The site on this Eubacteriales sortase posed a problem of mixed chemistry. Nonpolar proline, methionine and isoleucine side chains lay among lysines, tyrosines and other polar groups, many of them on loops, so a binder had to contend with oily and water-loving surfaces side by side. The starting design was a helical minibinder of 63 residues. All structures and binding outcomes described here were predicted in silico, not measured.

Target sequence: MTSYKGKNDYLSIPSIGLALPVMQQWSYPGLKIAPGRYSGSLYTDDLVIAGHNYARHFSPLTQLTVGTEVLFVDMNDNTWHYAVSDTEVLQPTQIEEMAVKTPENNWDLTLFTCTTTGQARYALRCVRTDE

Starting binder: SQEELTEDLDEAFKVAAELHGGNHAEVLLTVLEVAADLVEEDGYEAEDVFEAFKEAYKEYLAQ

Predicted complex (target, then binder):
Amino acid sequence: MTSYKGKNDYLSIPSIGLALPVMQQWSYPGLKIAPGRYSGSLYTDDLVIAGHNYARHFSPLTQLTVGTEVLFVDMNDNTWHYAVSDTEVLQPTQIEEMAVKTPENNWDLTLFTCTTTGQARYALRCVRTDE
Amino acid sequence: SQEELTEDLDEAFKVAAELHGGNHAEVLLTVLEVAADLVEEDGYEAEDVFEAFKEAYKEYLAQ
Repeated sequence: MTSYKGKNDYLSIPSIGLALPVMQQWSYPGLKIAPGRYSGSLYTDDLVIAGHNYARHFSPLTQLTVGTEVLFVDMNDNTWHYAVSDTEVLQPTQIEEMAVKTPENNWDLTLFTCTTTGQARYALRCVRTDE
Repeated sequence: SQEELTEDLDEAFKVAAELHGGNHAEVLLTVLEVAADLVEEDGYEAEDVFEAFKEAYKEYLAQ
């Protein structure tokens, strides 16, 4: 578990009104409250965020199309800009593979749905637009 | 079960406290949102969730 400091990273997708804190480390129980960092980081261009398939969380990601704006506001109040570049339907067992960035991949941020039973369903790949 | 609901809401208070840095009003609001999801998305009865919420809140306050 990450250290408790009273500050949070923040995910925003204005087109669907999504605005959620992002926990520094994800967990199955924590997904009921907020999405969390699964792996990677903003600075290595391989950030992966897990979120629950609730209507208030990541269920609406399936409505998004390529080009949709995704914003990440870090704890220093810097806004990182991304656009959706691809979507994937996942097999339940593909979480570890989908979270690994390879030379053949071209994504900088990934959001994926995960249920409290550990089944991944959907991944949204994003590329950074404001370098 | 009622015990599982209470355990889920105990964990929710714990995680919300980490998110909000001891801002009790924000903790309470966050856990109320979790309770709403349990009723609306997971199909629990509202009365069961309310009882579990009360028990979890008592435990949260005892810390």

Each variant was made from, and compared with, the best design so far, called the reference. Every swap was made in the binder.

## Variant 1: positions 15 and 19

Following p.Val15Gln + p.Leu19Glu, the binder was predicted to bind more weakly. In helix 1 of the starting design, Val15 had rested against target Ile33, while Leu19 had touched target Pro21 and formed a backbone hydrogen bond with target Asn8. The variant could not be placed reliably on the target. Polar side chains probably suited these nonpolar partners poorly, although neither swap was tested alone.

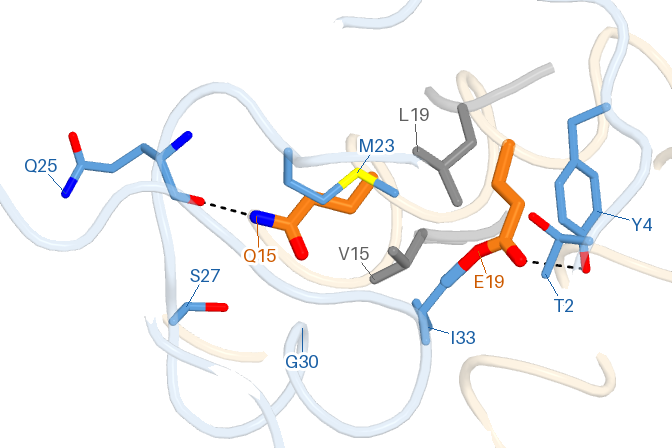
The p.Val15Gln + p.Leu19Glu swaps, with old side chains in gray, new ones in orange and target residues, including Met23, Gly30 and Ile33, in blue. Here and below, any dashes link polar atoms that lie close in one sampled model; a bond that most other predictions lack is treated as absent in the text.

## Variant 2: positions 27 and 40

Against the target, the p.Val27Thr + p.Glu40Lys variant was predicted to perform better than the reference. Neither helix 2 position held a stable target contact before or after. One swap added a hydroxyl at nearly constant size and the other reversed a charge, but the contacts did not explain the gain. Both were carried forward.

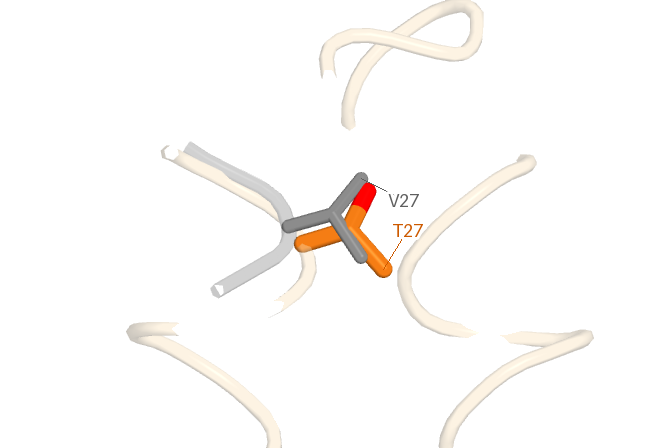
The p.Val27Thr swap, with no target residue near enough to be drawn.

## Variant 3: position 38

With p.Leu38Tyr in place, the binder far outperformed the reference in the predictions. Like the leucine before it, Tyr38 in helix 2 lay against target Lys32, but the binder shifted on the target. Binder Asp8 exchanged a salt bridge with target Lys32 for contact with target Pro29, binder Glu11 gained packing and a hydrogen bond with target Ser27, and binder Glu33 lost its packing and salt bridge with target Arg56. An aromatic ring offers a broad face to a lysine side chain, which may have favored the new arrangement. This variant became the reference.

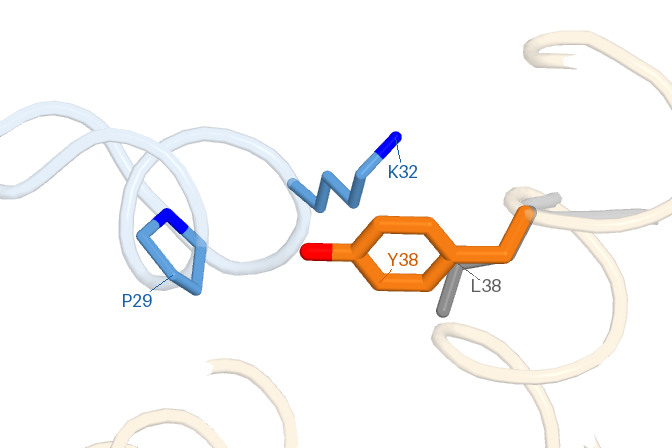
The p.Leu38Tyr swap beside target Pro29 and Lys32, with the old binder laid onto the new pose.

## Variant 4: positions 29 and 32

Following p.Leu29Ser + p.Leu32Arg, the binder was expected to bind about as strongly as before. These helix 2 positions had no persistent contact with the target in either form, which plausibly left them free to accept polar residues. The pair was not adopted.

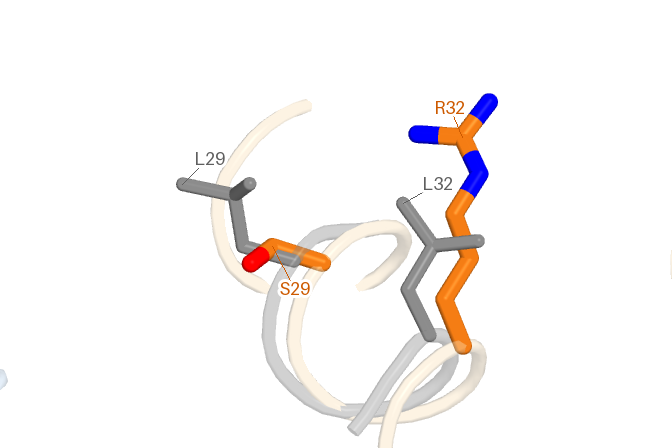
The p.Leu29Ser + p.Leu32Arg swaps, with no target residue within drawing range.

## Variant 5: position 37

The p.Asp37Ser variant was computed to perform far worse against the target than the reference. Binder Asp37 had formed a salt bridge with target Lys32 and a hydrogen bond with target Tyr54, and with serine no dependable complex emerged. In this particular sequence background, a short neutral hydroxyl apparently could not stand in for the carboxylate.

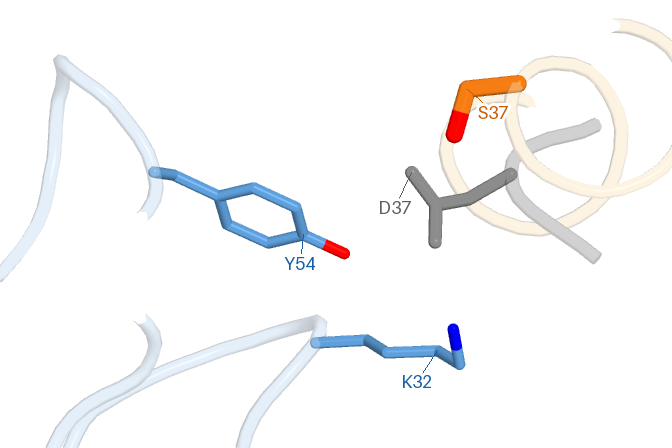
The p.Asp37Ser swap near target Lys32 and Tyr54, with the variant laid onto the earlier design's pose.

## Variant 6: position 50

With p.Phe50Leu in place, predicted binding fell far below that of the reference. Neither residue at this helix 3 position engaged the target steadily, yet the binder moved. Direct contacts did not account for the loss; the larger phenylalanine may have supported the packing of the binder's own helices.

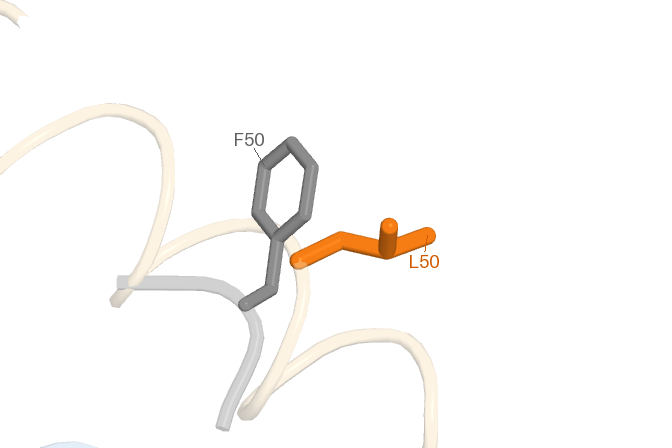
The p.Phe50Leu swap, with the old binder laid onto the new pose and no target residue close enough to show.

## Variant 7: positions 32 and 37

Following p.Leu32Arg + p.Asp37Ser, the binder was predicted to bind more strongly. Binder Ser37 made a hydrogen bond to target Lys32, replacing the aspartate's links to target Lys32 and Tyr54. One helical turn away, binder Glu41 appeared to take over the acid's role, gaining a salt bridge with that lysine and both a hydrogen bond and packing with that tyrosine.

Binder Arg32, like the leucine it replaced, had no stable target contact. It was nevertheless the only difference from variant 5, so the effect of serine depended on it, by a route the contacts did not reveal. Arginine had brought no gain alongside Ser29 in variant 4, suggesting that the benefit lay in the combination. Both swaps entered the reference.

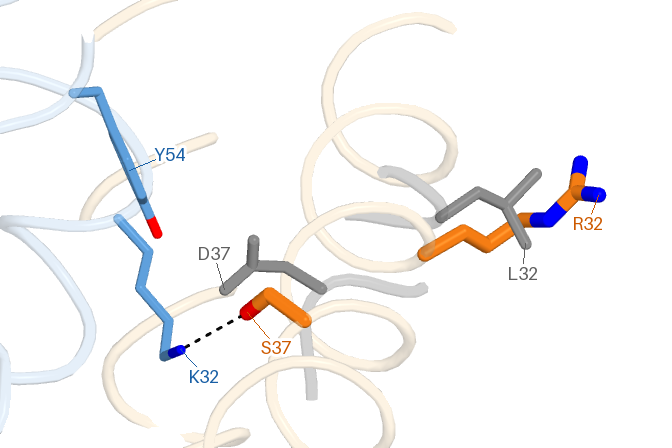
The p.Leu32Arg + p.Asp37Ser swaps, shown with target Lys32 and Tyr54.

## Variant 8: position 34

Against the target, the p.Val34Gln variant was modelled as performing far worse than the reference. Binder Val34 had nestled against target Lys32 and Ile33, whereas the variant found no convincing binding position. A longer side chain ending in an amide was probably hard to accommodate where a compact hydrocarbon had fitted.

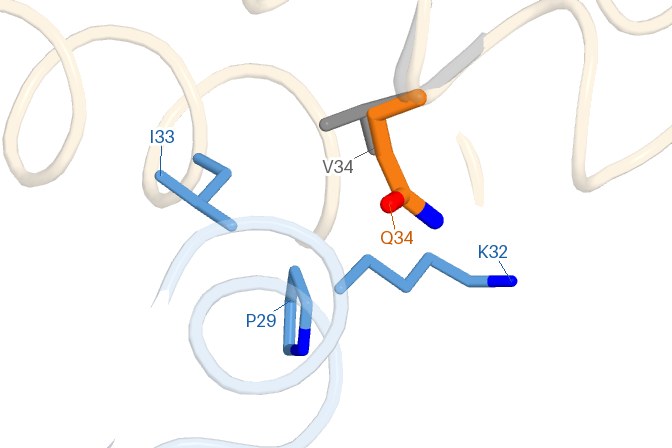
The p.Val34Gln swap near target Pro29, Lys32 and Ile33, with the variant laid onto the earlier design's pose.

## Variant 9: positions 11 and 21

With p.Glu11Ser + p.Gly21Leu in place, the binder roughly matched the reference in predicted binding. Binder Glu11 had hydrogen-bonded to target Ser27 and packed against it and target Pro29; serine only grazed the proline. In a binder loop, Gly21 had scarcely reached target Lys5 and Gly6, while leucine settled against target Gly6 and Lys7. A loss and a gain may have cancelled, or both may have been minor. Neither swap was kept.

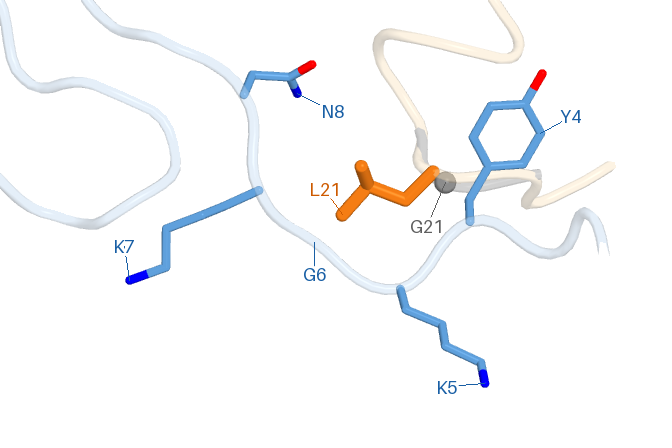
The p.Gly21Leu swap beside the target stretch from Tyr4 to Asn8.

## Variant 10: positions 8 and 18

Following p.Asp8Ile + p.Glu18Thr, computed binding was about as strong as before. Binder Ile8 preserved the contact with target Pro29. Binder Glu18 had lain along target Met23 and Gln24 and hydrogen-bonded to the Gln24 backbone, whereas the shorter threonine only brushed target Gly6 and Asn8. Binder Leu19 gained contact with target Ile33, possibly offsetting that loss. The reference was retained.

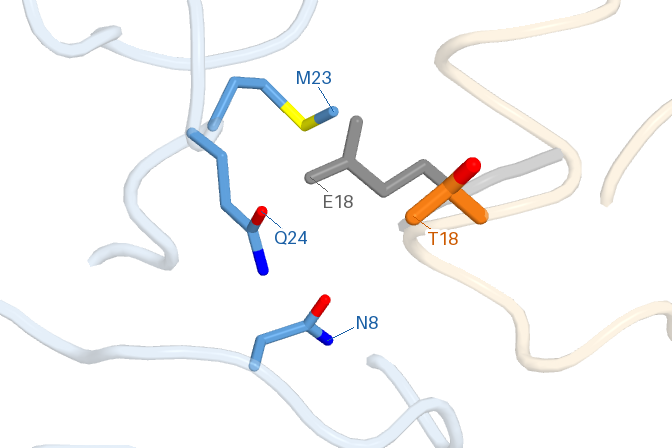
The p.Glu18Thr swap with target Asn8, Met23 and Gln24.

## Variant 11: position 18

The p.Glu18Gln variant was predicted to perform on par with the reference. Binder Gln18 gave up the contacts with target Met23 and Gln24 and hydrogen-bonded to the backbone of target Lys7, while binder Leu19 again reached target Ile33. The charge at position 18 therefore seemed dispensable, perhaps because the target's loops offered alternative polar partners. The swap was not carried forward.

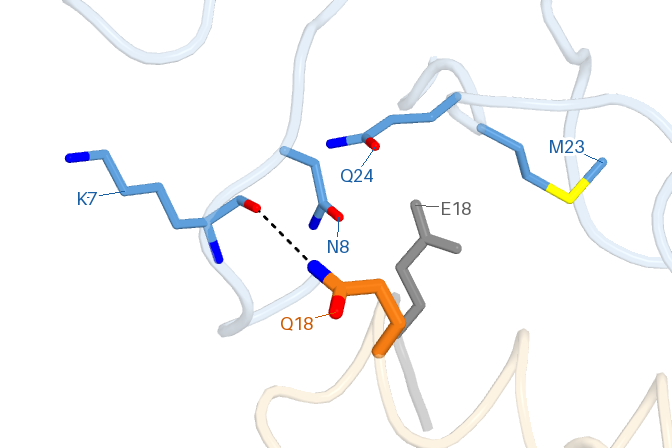
The p.Glu18Gln swap with target Lys7, Asn8, Met23 and Gln24.

## Variant 12: positions 18 and 19

With p.Glu18Ile + p.Leu19Gln in place, the binder was predicted to underperform the reference by a wide margin. Binder Ile18 touched target Lys7 instead of Met23 and Gln24. Binder Gln19 still met target Pro21 but lost the contact with target Met23 and the backbone hydrogen bond to target Asn8. Elsewhere, binder Asp42 gained contact with target Tyr28. Because position 18 had tolerated other residues, loss of the nonpolar Leu19 was the likelier cause, though an effect of isoleucine could not be excluded.

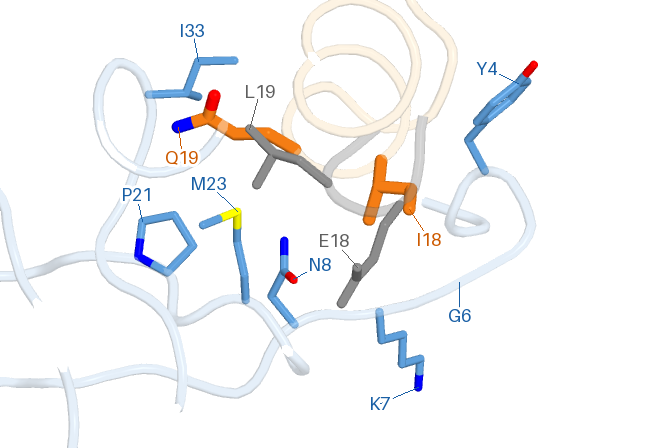
The p.Glu18Ile + p.Leu19Gln swaps among target residues including Lys7, Asn8, Pro21 and Met23.

## Variant 13: position 34

Following p.Val34Pro, the binder was expected to bind far more weakly. Proline kept the contact with target Lys32 but not that with target Ile33. In helix 1, binder Glu11 and Glu18 also lost their packing against target Ser27 and Met23, respectively. Proline lacks the backbone amide hydrogen that a helix uses for bonding, so it may have distorted helix 2 as well as removing a nonpolar contact.

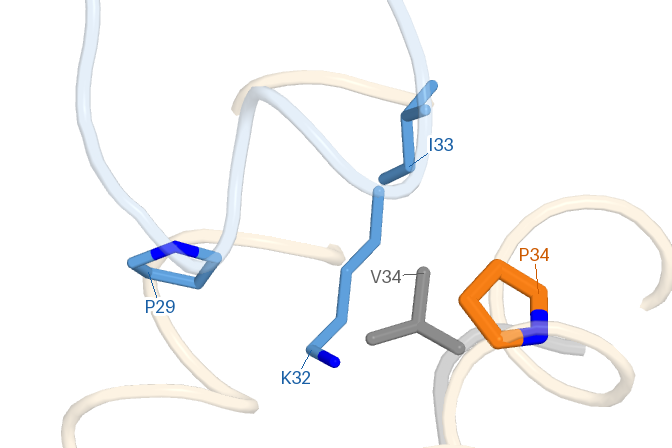
The p.Val34Pro swap with target Pro29, Lys32 and Ile33.

## Variant 14: position 16

Against the target, the p.Ala16Leu variant performed far worse than the reference in the predictions. Binder Ala16 had only just reached target Ile33, and leucine packed against it. However, binder Asp8 lost contact with target Pro29, binder Glu11 lost its hydrogen bond to target Ser27, and binder Val15 left target Gly30. The added bulk probably acted as a wedge, gaining a local contact at the expense of the fit along helix 1.

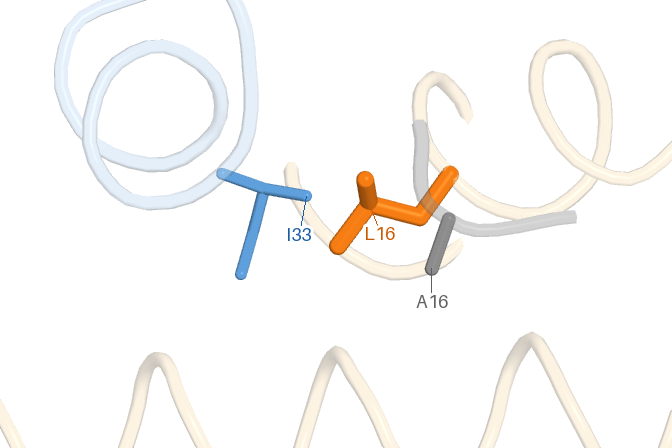
The p.Ala16Leu swap beside target Ile33.

## Variant 15: positions 15 and 42

With p.Val15Leu + p.Asp42Asn in place, the binder was computed to underperform the reference. Binder Val15 had contacted target Met23, Gly30 and Ile33, of which leucine retained only Met23. Binder Asn42 made a hydrogen bond to target Lys32 where aspartate had made a salt bridge. Binder Glu11 and Glu18 also stopped packing against target Ser27 and Met23. A poorer shape match, weaker charge pairing or both could have been responsible.

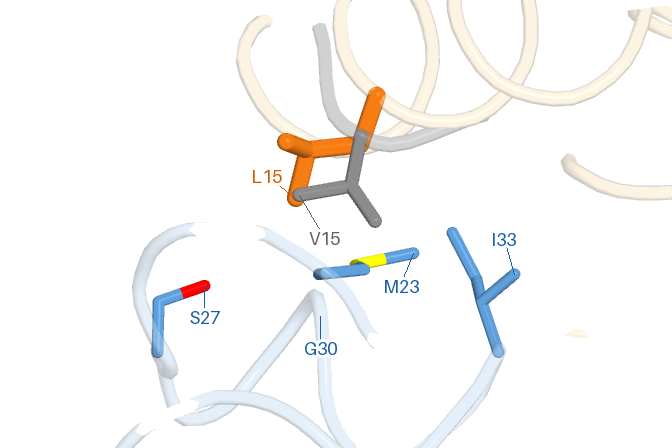
The p.Val15Leu swap with target Met23, Ser27, Gly30 and Ile33.

## Variant 16: positions 8 and 16

Following p.Asp8Glu + p.Ala16Gln, predicted binding was much weaker. Binder Asp8 had rested on target Pro29 and binder Ala16 had skimmed target Ile33, but the variant had no well-defined placement. Position 8 had accepted isoleucine in variant 10, whereas leucine at position 16 had been costly. Crowding at 16 was thus the more plausible explanation, although the swaps were not separated.

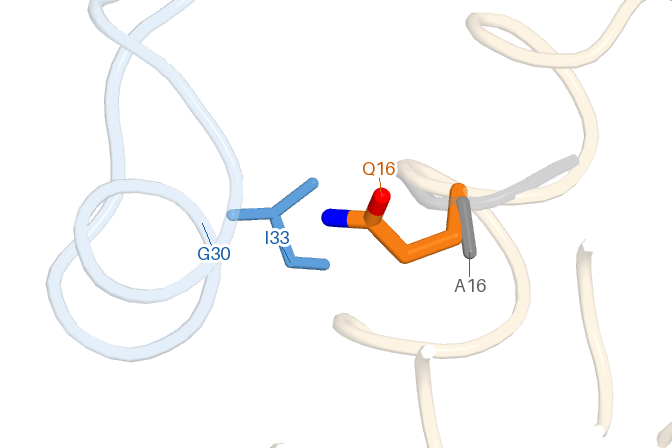
The p.Ala16Gln swap near target Gly30 and Ile33, with the variant laid onto the earlier design's pose.

## Variant 17: positions 38 and 41

The p.Tyr38Gln + p.Glu41Trp variant was predicted to perform far worse than the reference. Binder Tyr38 had leaned on target Lys32, while binder Glu41 had paired with that lysine's charge and engaged target Tyr54. No trustworthy bound arrangement remained. Removing both the ring at 38 and the acid at 41 probably disrupted the lysine's surroundings, and tryptophan's bulk may have contributed.

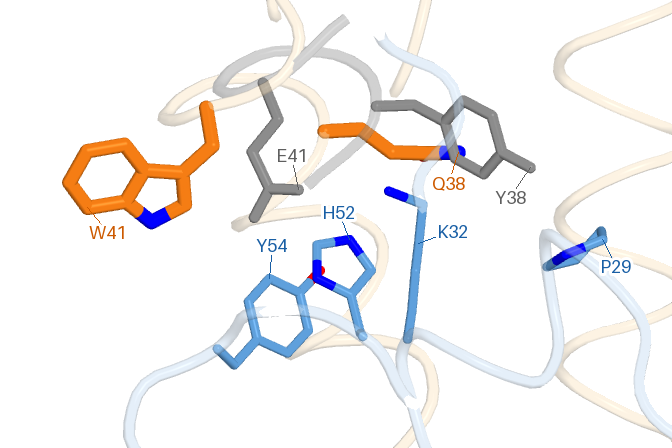
The p.Tyr38Gln + p.Glu41Trp swaps with target Pro29, Lys32, His52 and Tyr54.

## Variant 18: positions 37 and 42

With p.Ser37Asn + p.Asp42Gly in place, the binder fell far short of the reference in modelled binding. Binder Ser37 and Asp42 had held target Lys32 by a hydrogen bond and a salt bridge, respectively, and the variant's position on the target was uncertain. Glycine removed a charge and may have loosened the helix, while asparagine may have fitted less well than serine. Their separate effects were unknown.

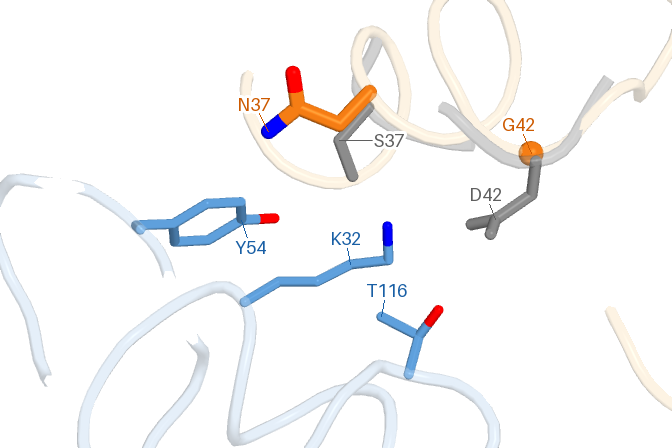
The p.Ser37Asn + p.Asp42Gly swaps near target Lys32, Tyr54 and Thr116, with the variant laid onto the earlier design's pose.

## Final design and target preferences

The best design was variant 7, which carried p.Val27Thr + p.Leu32Arg + p.Asp37Ser + p.Leu38Tyr + p.Glu40Lys. It was predicted to bind far better than the starting design, and its interface was modelled with confidence.

Final binder: SQEELTEDLDEAFKVAAELHGGNHAETLLTVREVAASYVKEDGYEAEDVFEAFKEAYKEYLAQ

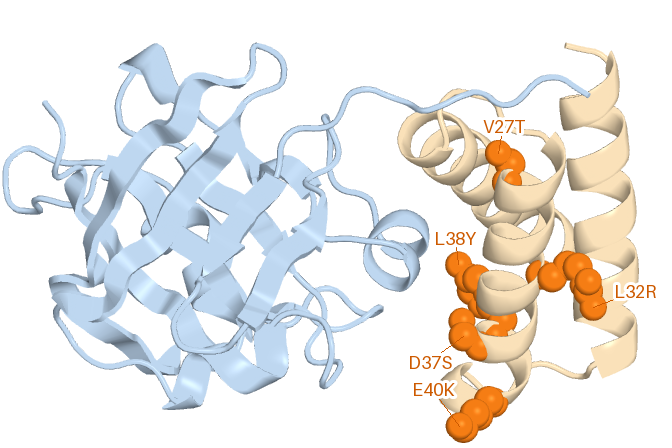
The final complex, with the target in pale blue, the binder in pale orange and side chains that differ from the start as orange spheres.

The predictions favored closely sized nonpolar side chains over target Pro21, Met23, Gly30 and Ile33. Binder Val15, Leu19 and Val34 covered this patch, joined by Thr30, with a small alanine at 16. They also favored surrounding target Lys32 with an aromatic ring at binder position 38, acids at 41 and 42, and a small hydroxyl at 37, with Glu41 also bonding to target Tyr54. Serine at 37 was favorable only in the company of binder Arg32.

Binder positions 8, 11 and 18 contacted the target but appeared more permissive. The changes to avoid, on these predictions, were added bulk at 16, glutamine or proline at 34, and leucine in place of Phe50, even though that residue made no lasting target contact. Paired swaps argued less directly against polar residues at 15 and 19, a larger residue at 15, and removal of the ring or the remaining acids around target Lys32.